# Designing a minibinder against BUD23

Our target was BUD23, an rRNA methyltransferase and ribosome maturation factor.

Target sequence: MKPIISCSSQSICCFFSVVHSRMIEIQTQMSERAVELLNLPEGQPCFLLDVGCGSGLSGDYLSEEGHYWVGVDISNAMLDVALDREVEGDLLLGDMGQGMPFRPGTFDGCIR

Starting binder: RYRRLEIGPDSARELSDIAAEIRRAGERRFGDRSVHRRYARILRLASALDVPPGETFTWILRVR

Computed backbone of the complex, before any changes:
Amino acid sequence: MKPIISCSSQSICCFFSVVHSRMIEIQTQMSERAVELLNLPEGQPCFLLDVGCGSGLSGDYLSEEGHYWVGVDISNAMLDVALDREVEGDLLLGDMGQGMPFRPGTFDGCIR
Amino acid sequence: RYRRLEIGPDSARELSDIAAEIRRAGERRFGDRSVHRRYARILRLASALDVPPGETFTWILRVR
């Protein structure tokens, strides 16, 4: 599930900045845990699929760890943000519920 | 800097054509190793395509 930033009537610009930063930090920590659960070989670049990649925050972590990745998201707006952020992975615009256009075994692992 | 490619039955051939364009551009500039990585990745992905019936995906390729 993607982070949701809510706006209350008592919001302040500094408060919004702090809340947004914490949501990004939480998303990054979730990506770290997801990759740990994959039990990938240590020190070996892997080919990974990121389903629901959004703006590419989890992809940035995968790239920092030396992996190649393909990200899929249904939101063109989110993928445009990822392109503006110049993420290193390849991006697919499409509906995750329809299945992926890749043969089984193409990726070494998959995260959400 | 990006090219959008609709994924369909002819996508493997179209990706191979794009890879050939990237390789030829790199050959003109001698020694551009990033071209070899992009070429190899595109070919690997093109060989892995298995497009579900009635599904639509758009691949956004970095062509630079």

Every verdict on binding rested on a prediction, with structures and outcomes alike computed rather than measured.

## The second strand and the loop before it

We began with Arg62Val, in the binder's second strand, where arginine hydrogen-bonded to the backbone of target Val87. Predicted binding moved downward, and the starting design remained the incumbent, our best so far. The variant could not be placed reliably, but valine's side chain cannot make that bond, which probably mattered.

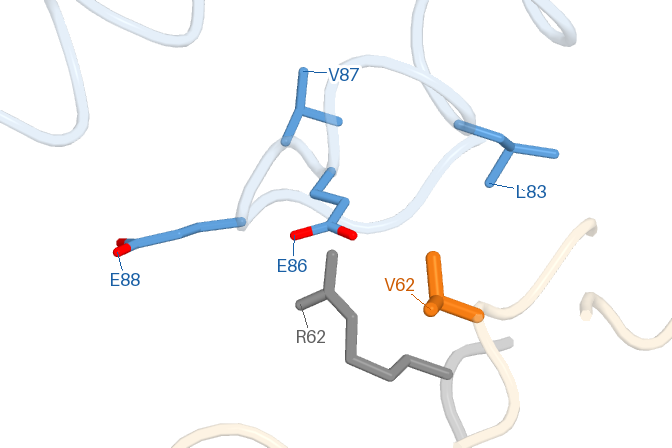
Arg62Val near target Glu86 and Val87, with the old side chain gray, the new one orange and target residues blue. In every panel, a dashed line is a polar contact in that particular model; some don't hold up in repeat predictions, and the text doesn't count them.

The next step paired Arg1Leu, at a position without steady contact, with Glu55Asp, at a loop position resting against target Gln98. In predicted binding, this was neither a gain nor a loss, and the incumbent stayed. Leu1 found no lasting partner and the shorter Asp55 still reached Gln98, so the interface apparently changed little.

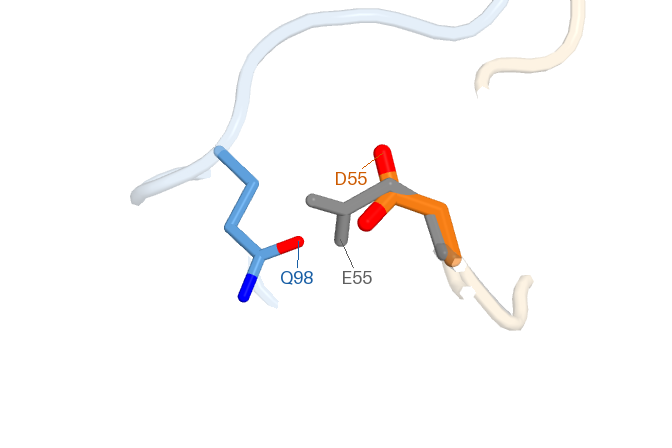
Glu55Asp beside target Gln98.

Then came Asp50Ile. This loop aspartate shared a backbone hydrogen bond with target Pro101 and leaned on target Arg103. With isoleucine present, modelled binding appeared diminished, and no dependable arrangement emerged. Perhaps a side chain that branches so near the backbone suited this loop poorly.

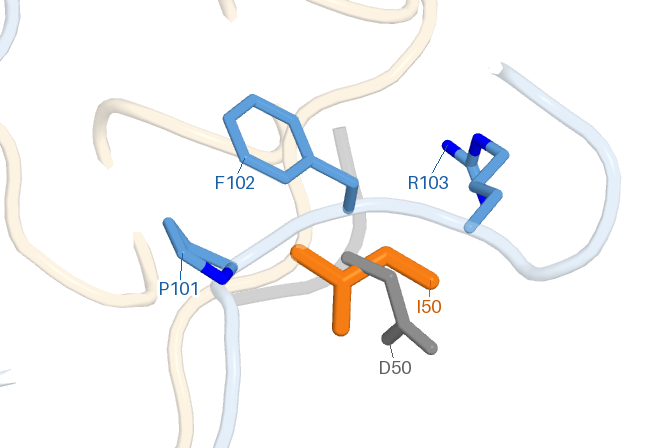
Asp50Ile near target Pro101, Phe102 and Arg103.

Leu49Glu, Asp50Trp and Arg62Ile arrived together. Leu49 had lain against target Phe102, Asp50 against target Pro101 and Arg103, and Arg62 had bonded to target Val87. The complex was predicted to bind far less tightly than the incumbent, with no trustworthy geometry. A charge beside an aromatic face was plausibly costly, though any of the three could have contributed.

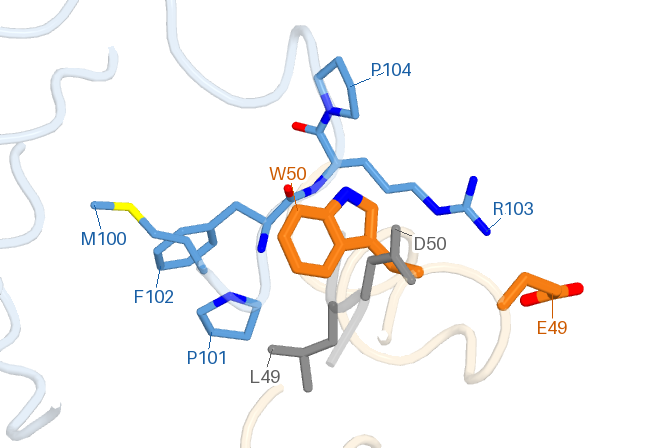
Leu49Glu and Asp50Trp along the target loop from Met100 to Pro104.

Ala48Arg and Asp50Tyr changed residues whose backbones bonded to target Arg103 and Pro101, and which touched target Thr106 and Arg103, respectively. Predicted binding showed no real movement, so neither was kept. Those backbone bonds survived, though Tyr50 no longer leaned on Arg103 and binder Thr58 lost its packing against target Leu93. The backbone bonds may have mattered more than aspartate's charge.

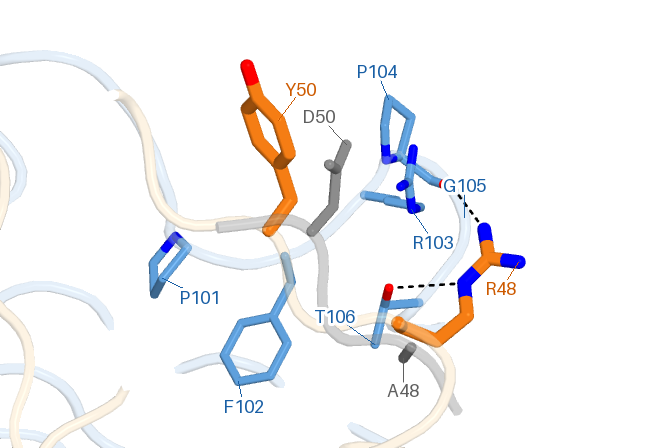
Ala48Arg and Asp50Tyr near target Pro101, Arg103 and Thr106.

Glu55His returned us to the glutamate beside target Gln98. In terms of computed binding, it tied with the incumbent and was set aside. Histidine added hydrogen bonds to Gln98, and binder Tyr2 bonded to the backbone of target Leu83. Such bonds may merely have replaced bonds to water.

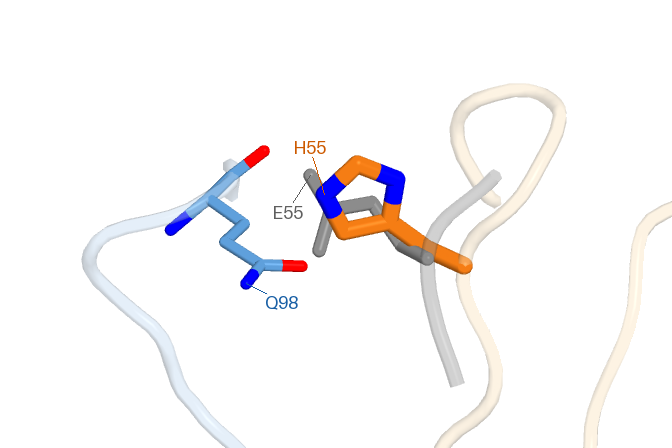
Glu55His beside target Gln98.

Ala48Tyr and Asp50Leu again replaced the residues meeting target Pro101, Arg103 and Thr106. With this pair, predicted binding appeared weaker, and the binder's placement was uncertain. Bulk alone seemed a poor explanation, since arginine and tyrosine had been tolerated here.

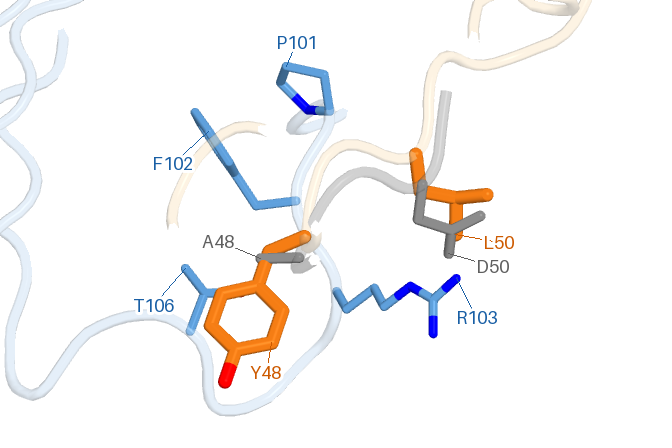
Ala48Tyr and Asp50Leu near target Pro101, Arg103 and Thr106.

## The strand pairing and its flanks

Ile60Tyr took us to where the binder's second strand paired, backbone to backbone, with target Leu91. The isoleucine nestled against that residue and target Leu83. The new complex was predicted to bind more tightly and became the incumbent.

Tyrosine kept those contacts, and its broad ring may have covered the leucines better. Elsewhere, binder Tyr2 bonded to the backbone of target Val87, and binder Asp50 met target Phe102. Binder Arg4 lost its salt bridge to target Asp80, and binder Phe57 left target Gly94.

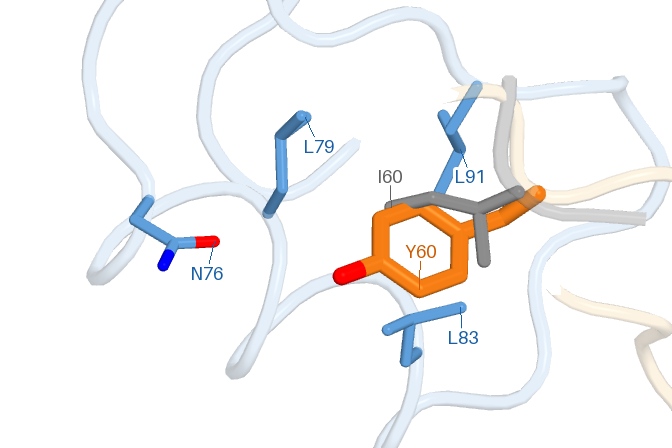
Ile60Tyr near target Leu79, Leu83 and Leu91.

On that background came Leu49His and Arg62Ile. Leu49 touched target Phe102, while Arg62 now hydrogen-bonded with target Glu86, Val87 and Asp90. Predicted binding went sharply downward, leaving no reliable structure. A more polar residue at 49 and the loss of arginine's hydrogen-bond donors were both plausible causes.

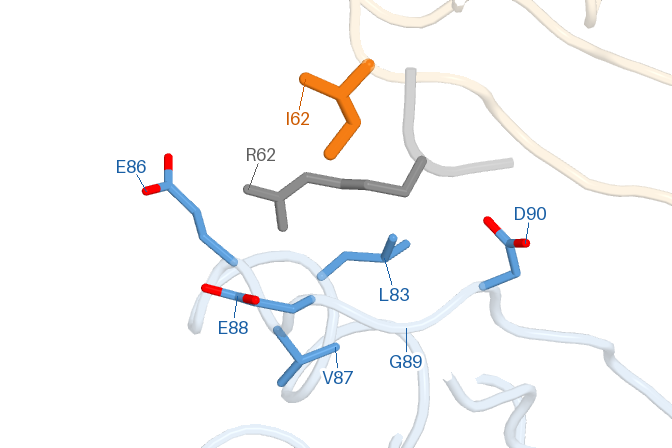
Arg62Ile, overlaid on the earlier design's pose, near target Glu86, Val87 and Asp90.

Leu45Asn and Tyr60Arg altered a second-helix leucine touching target Phe47 and Phe102, and the tyrosine on target Leu83 and Leu91. For modelled binding, this was a large step backward. No convincing complex emerged, possibly because both substitutions put strongly polar groups against greasy surfaces.

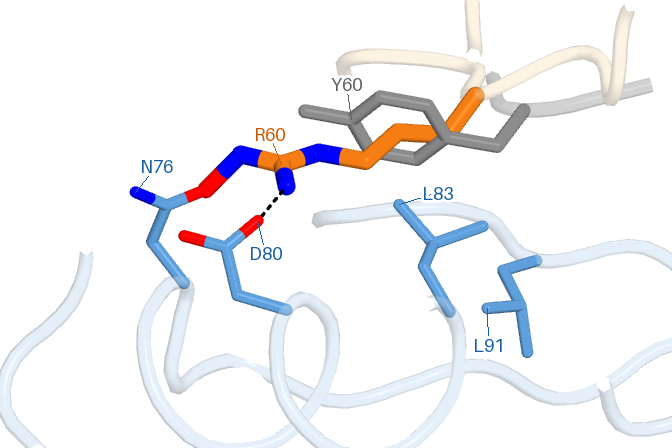
Tyr60Arg near target Asp80, Leu83 and Leu91.

Next were Tyr2Glu and Asp50Phe. Tyr2, in the first strand, touched target Leu83 and Glu86 and bonded to Val87, while Asp50 met target Pro101 through Arg103. In their presence, predicted binding appeared greatly diminished, and the contacts could not be trusted. Glutamate might have been repelled by target Glu86, but its effect was not isolated.

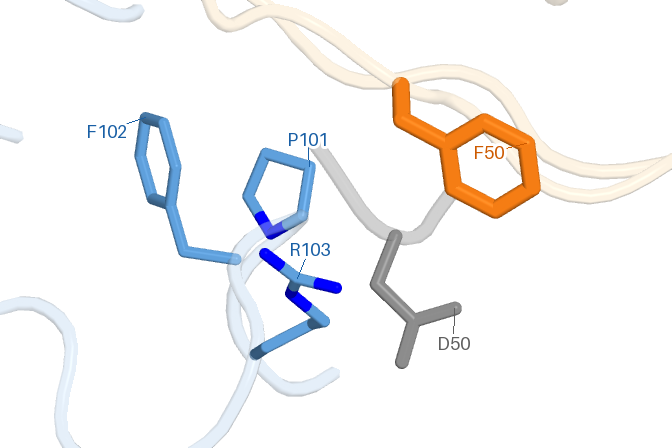
Asp50Phe, overlaid on the earlier design's pose, near target Pro101, Phe102 and Arg103.

Phe57His and Trp59Leu changed two aromatics in the second strand. Phe57 had touched target Leu92 and Pro101, and Trp59 target Asp90, Leu92 and Phe102. This complex was predicted to bind far more tightly, and both substitutions joined the incumbent.

His57 retained only target Pro101 and Leu59 only target Leu92, while binder Leu45 traded target Phe102 for Asp90. The thinner contacts did not explain the gain, though smaller side chains may have let the strands settle together more comfortably.

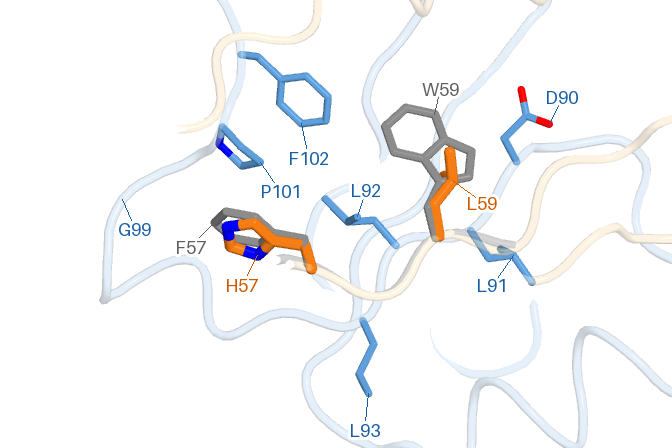
Phe57His and Trp59Leu near target Asp90, Leu92, Pro101 and Phe102.

Tyr2Asn and Leu49Gln replaced the ring against target Leu83 and Glu86 and the leucine against target Phe102. Computed binding fell steeply, with no credible placement. The amides were probably poor stand-ins for nonpolar surface at one or both sites.

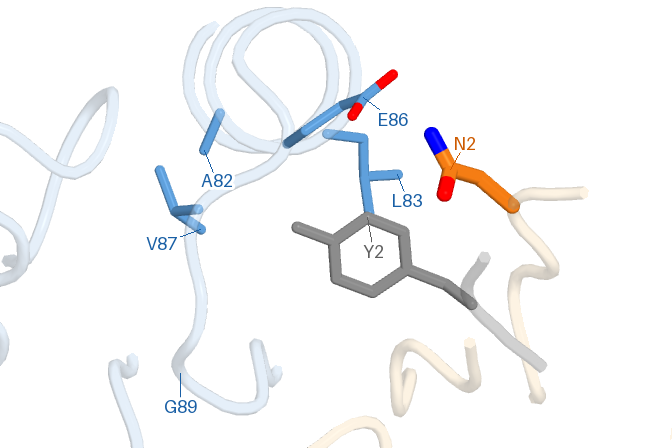
Tyr2Asn near target Leu83, Glu86 and Val87.

## The second helix and its surroundings

Arg37Met changed a helix residue that only grazed target Tyr68. In predicted binding it was neither better nor worse, and it was not retained. Methionine made no steady contact, though binder Leu45 regained target Phe102. The arginine had apparently contributed little in that design.

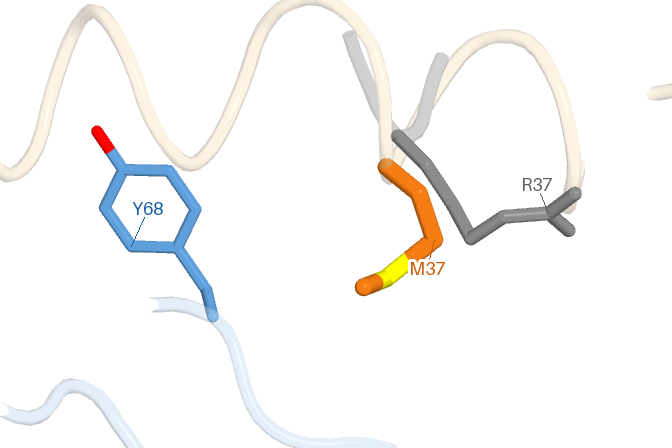
Arg37Met beside target Tyr68.

Arg44Glu, Leu45Ile and Arg62Glu followed. Arg44 touched target Phe47, bonded to the Thr106 backbone and formed a salt bridge with Asp108. Leu45 met target Phe47 and Asp90, and Arg62 engaged target Glu86 through Glu88, plus Asp90. With these substitutions, modelled binding appeared reduced.

Glu44 kept only Phe47, and Glu62 only its backbone bond to Asp90, although Ile45 added target Val70 and binder Arg37 settled on target Tyr68. Reversing charges beside acidic target residues probably outweighed that extra packing.

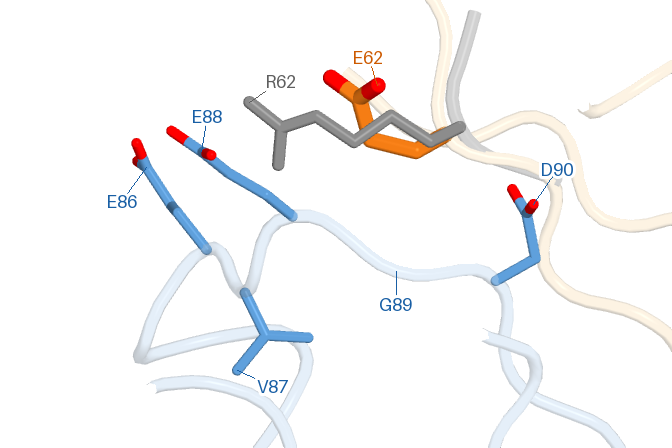
Arg62Glu near target Glu86, Val87, Glu88 and Asp90.

Another step combined Arg1Gln, Ser16Leu and Arg41Lys. Arg1 brushed target Glu86, Ser16 in the first helix had no regular partner, and Arg41 touched target Tyr68 while forming a salt bridge with target Asp90. The complex was predicted to bind more tightly, and all three were carried forward.

Lys41 kept its partners and also packed against Asp90, which binder Leu45 released. Binder Arg37 engaged target Tyr68 and the Gly66 backbone. Gln1 and Leu16 gained no contacts, making a better lysine fit a plausible but unproven explanation.

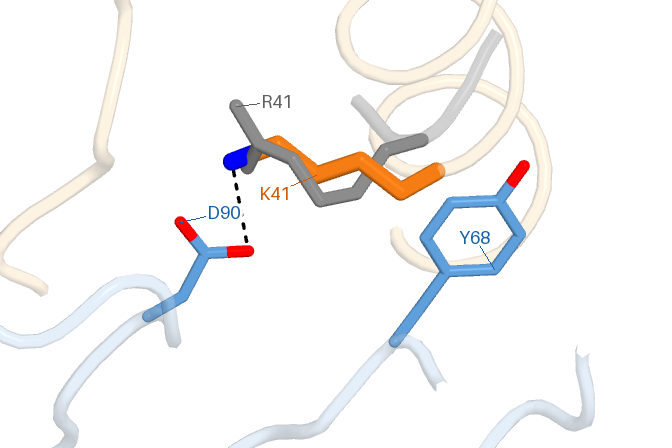
Arg41Lys beside target Tyr68 and Asp90.

Then came Arg44Leu, Asp50Thr and Leu61Phe. Arg44 held target Phe47, Thr106 and Asp108, Asp50 met target Pro101 through Arg103, and Leu61 skimmed target Asp90. The predicted direction was strongly downward.

Leu44 kept only Phe47, Thr50 traded packing on target Phe102 for a bond to its backbone, and Phe61 pressed on Asp90. New packing appeared at target Gln98 and Pro101, but binder Arg37, Leu45 and Thr58 lost contacts. Losing Arg44's polar interactions was again a suspect.

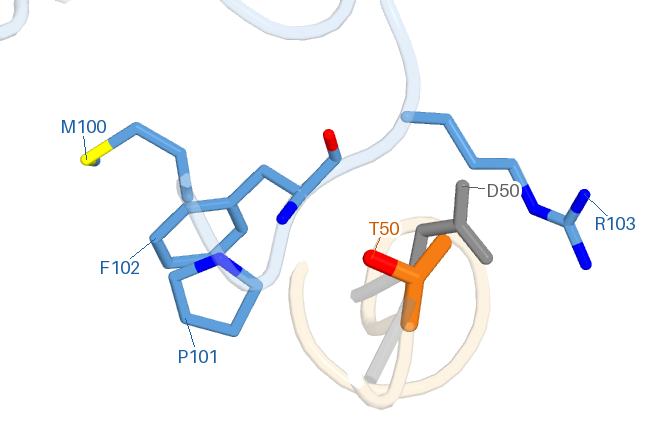
Asp50Thr near target Pro101, Phe102 and Arg103.

## The first strand and the loop facing target Phe102

Tyr2His and Asp50Glu revisited the ring beside target Leu83, Glu86 and Val87 and the aspartate along target Pro101 through Arg103. In predicted binding, the pair was level with the incumbent, which stayed. His2 touched Leu83 and Val87 and bonded to the backbones of target Val87 and Gly89, while Glu50 lost only Phe102. Similar chemistry likely preserved both roles.

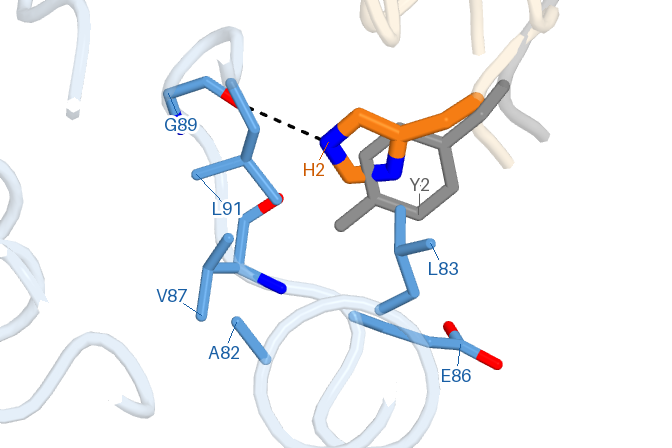
Tyr2His near target Leu83, Val87 and Gly89.

Leu49Tyr changed only the leucine on target Phe102. With tyrosine there, computed binding appeared diminished. Yet it kept Phe102, reached target Pro101 and made a backbone bond to target Arg103, while binder Asp50 lost Phe102. The contacts gave no clear cause, though the larger ring may have crowded the loop.

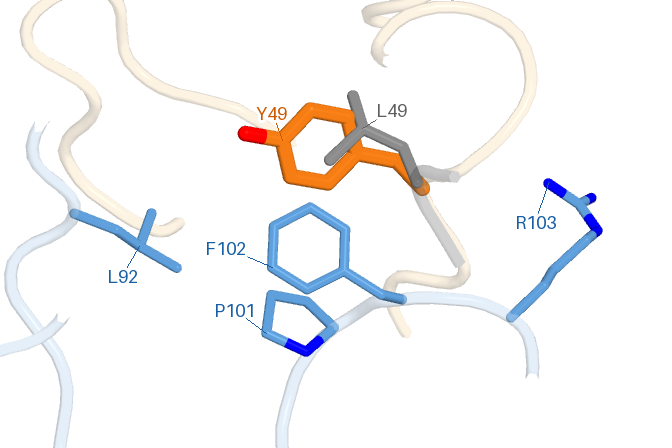
Leu49Tyr near target Leu92, Pro101, Phe102 and Arg103.

## The interface as a whole

The best design carried Arg1Gln, Ser16Leu, Arg41Lys, Phe57His, Trp59Leu and Ile60Tyr. Its interface was confidently modelled, and its predicted binding ranked far above the start.

Final binder: QYRRLEIGPDSARELLDIAAEIRRAGERRFGDRSVHRRYAKILRLASALDVPPGETHTLYLRVR

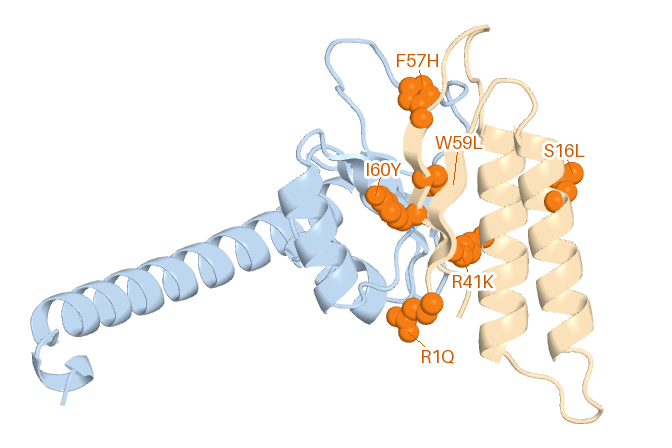
The final complex, with the target pale blue, the binder pale orange and side chains differing from the start as orange spheres.

So what did this target want? The predictions favored a strand paired with target Leu91 and Leu93, carrying tyrosine at binder position 60 and, judged together, histidine at 57 and leucine at 59 over larger aromatics. They favored leucines at 45 and 49 against the target's phenylalanines, and a hydrogen-bonding ring at 2.

Around that core, they favored positive side chains at binder positions 41, 44 and 62, facing the target's acids and backbone oxygens. Positions 48 and 50 supplied backbone bonds and tolerated some replacements, though isoleucine at 50 fared poorly. The changes tried at 37 and 55 mattered little.

The predictions argued against valine at 62 and tyrosine at 49. Less directly, because the substitutions came in groups, they also argued against polar residues at 45 or 49, removing the ring at 2, and giving up arginine at 44.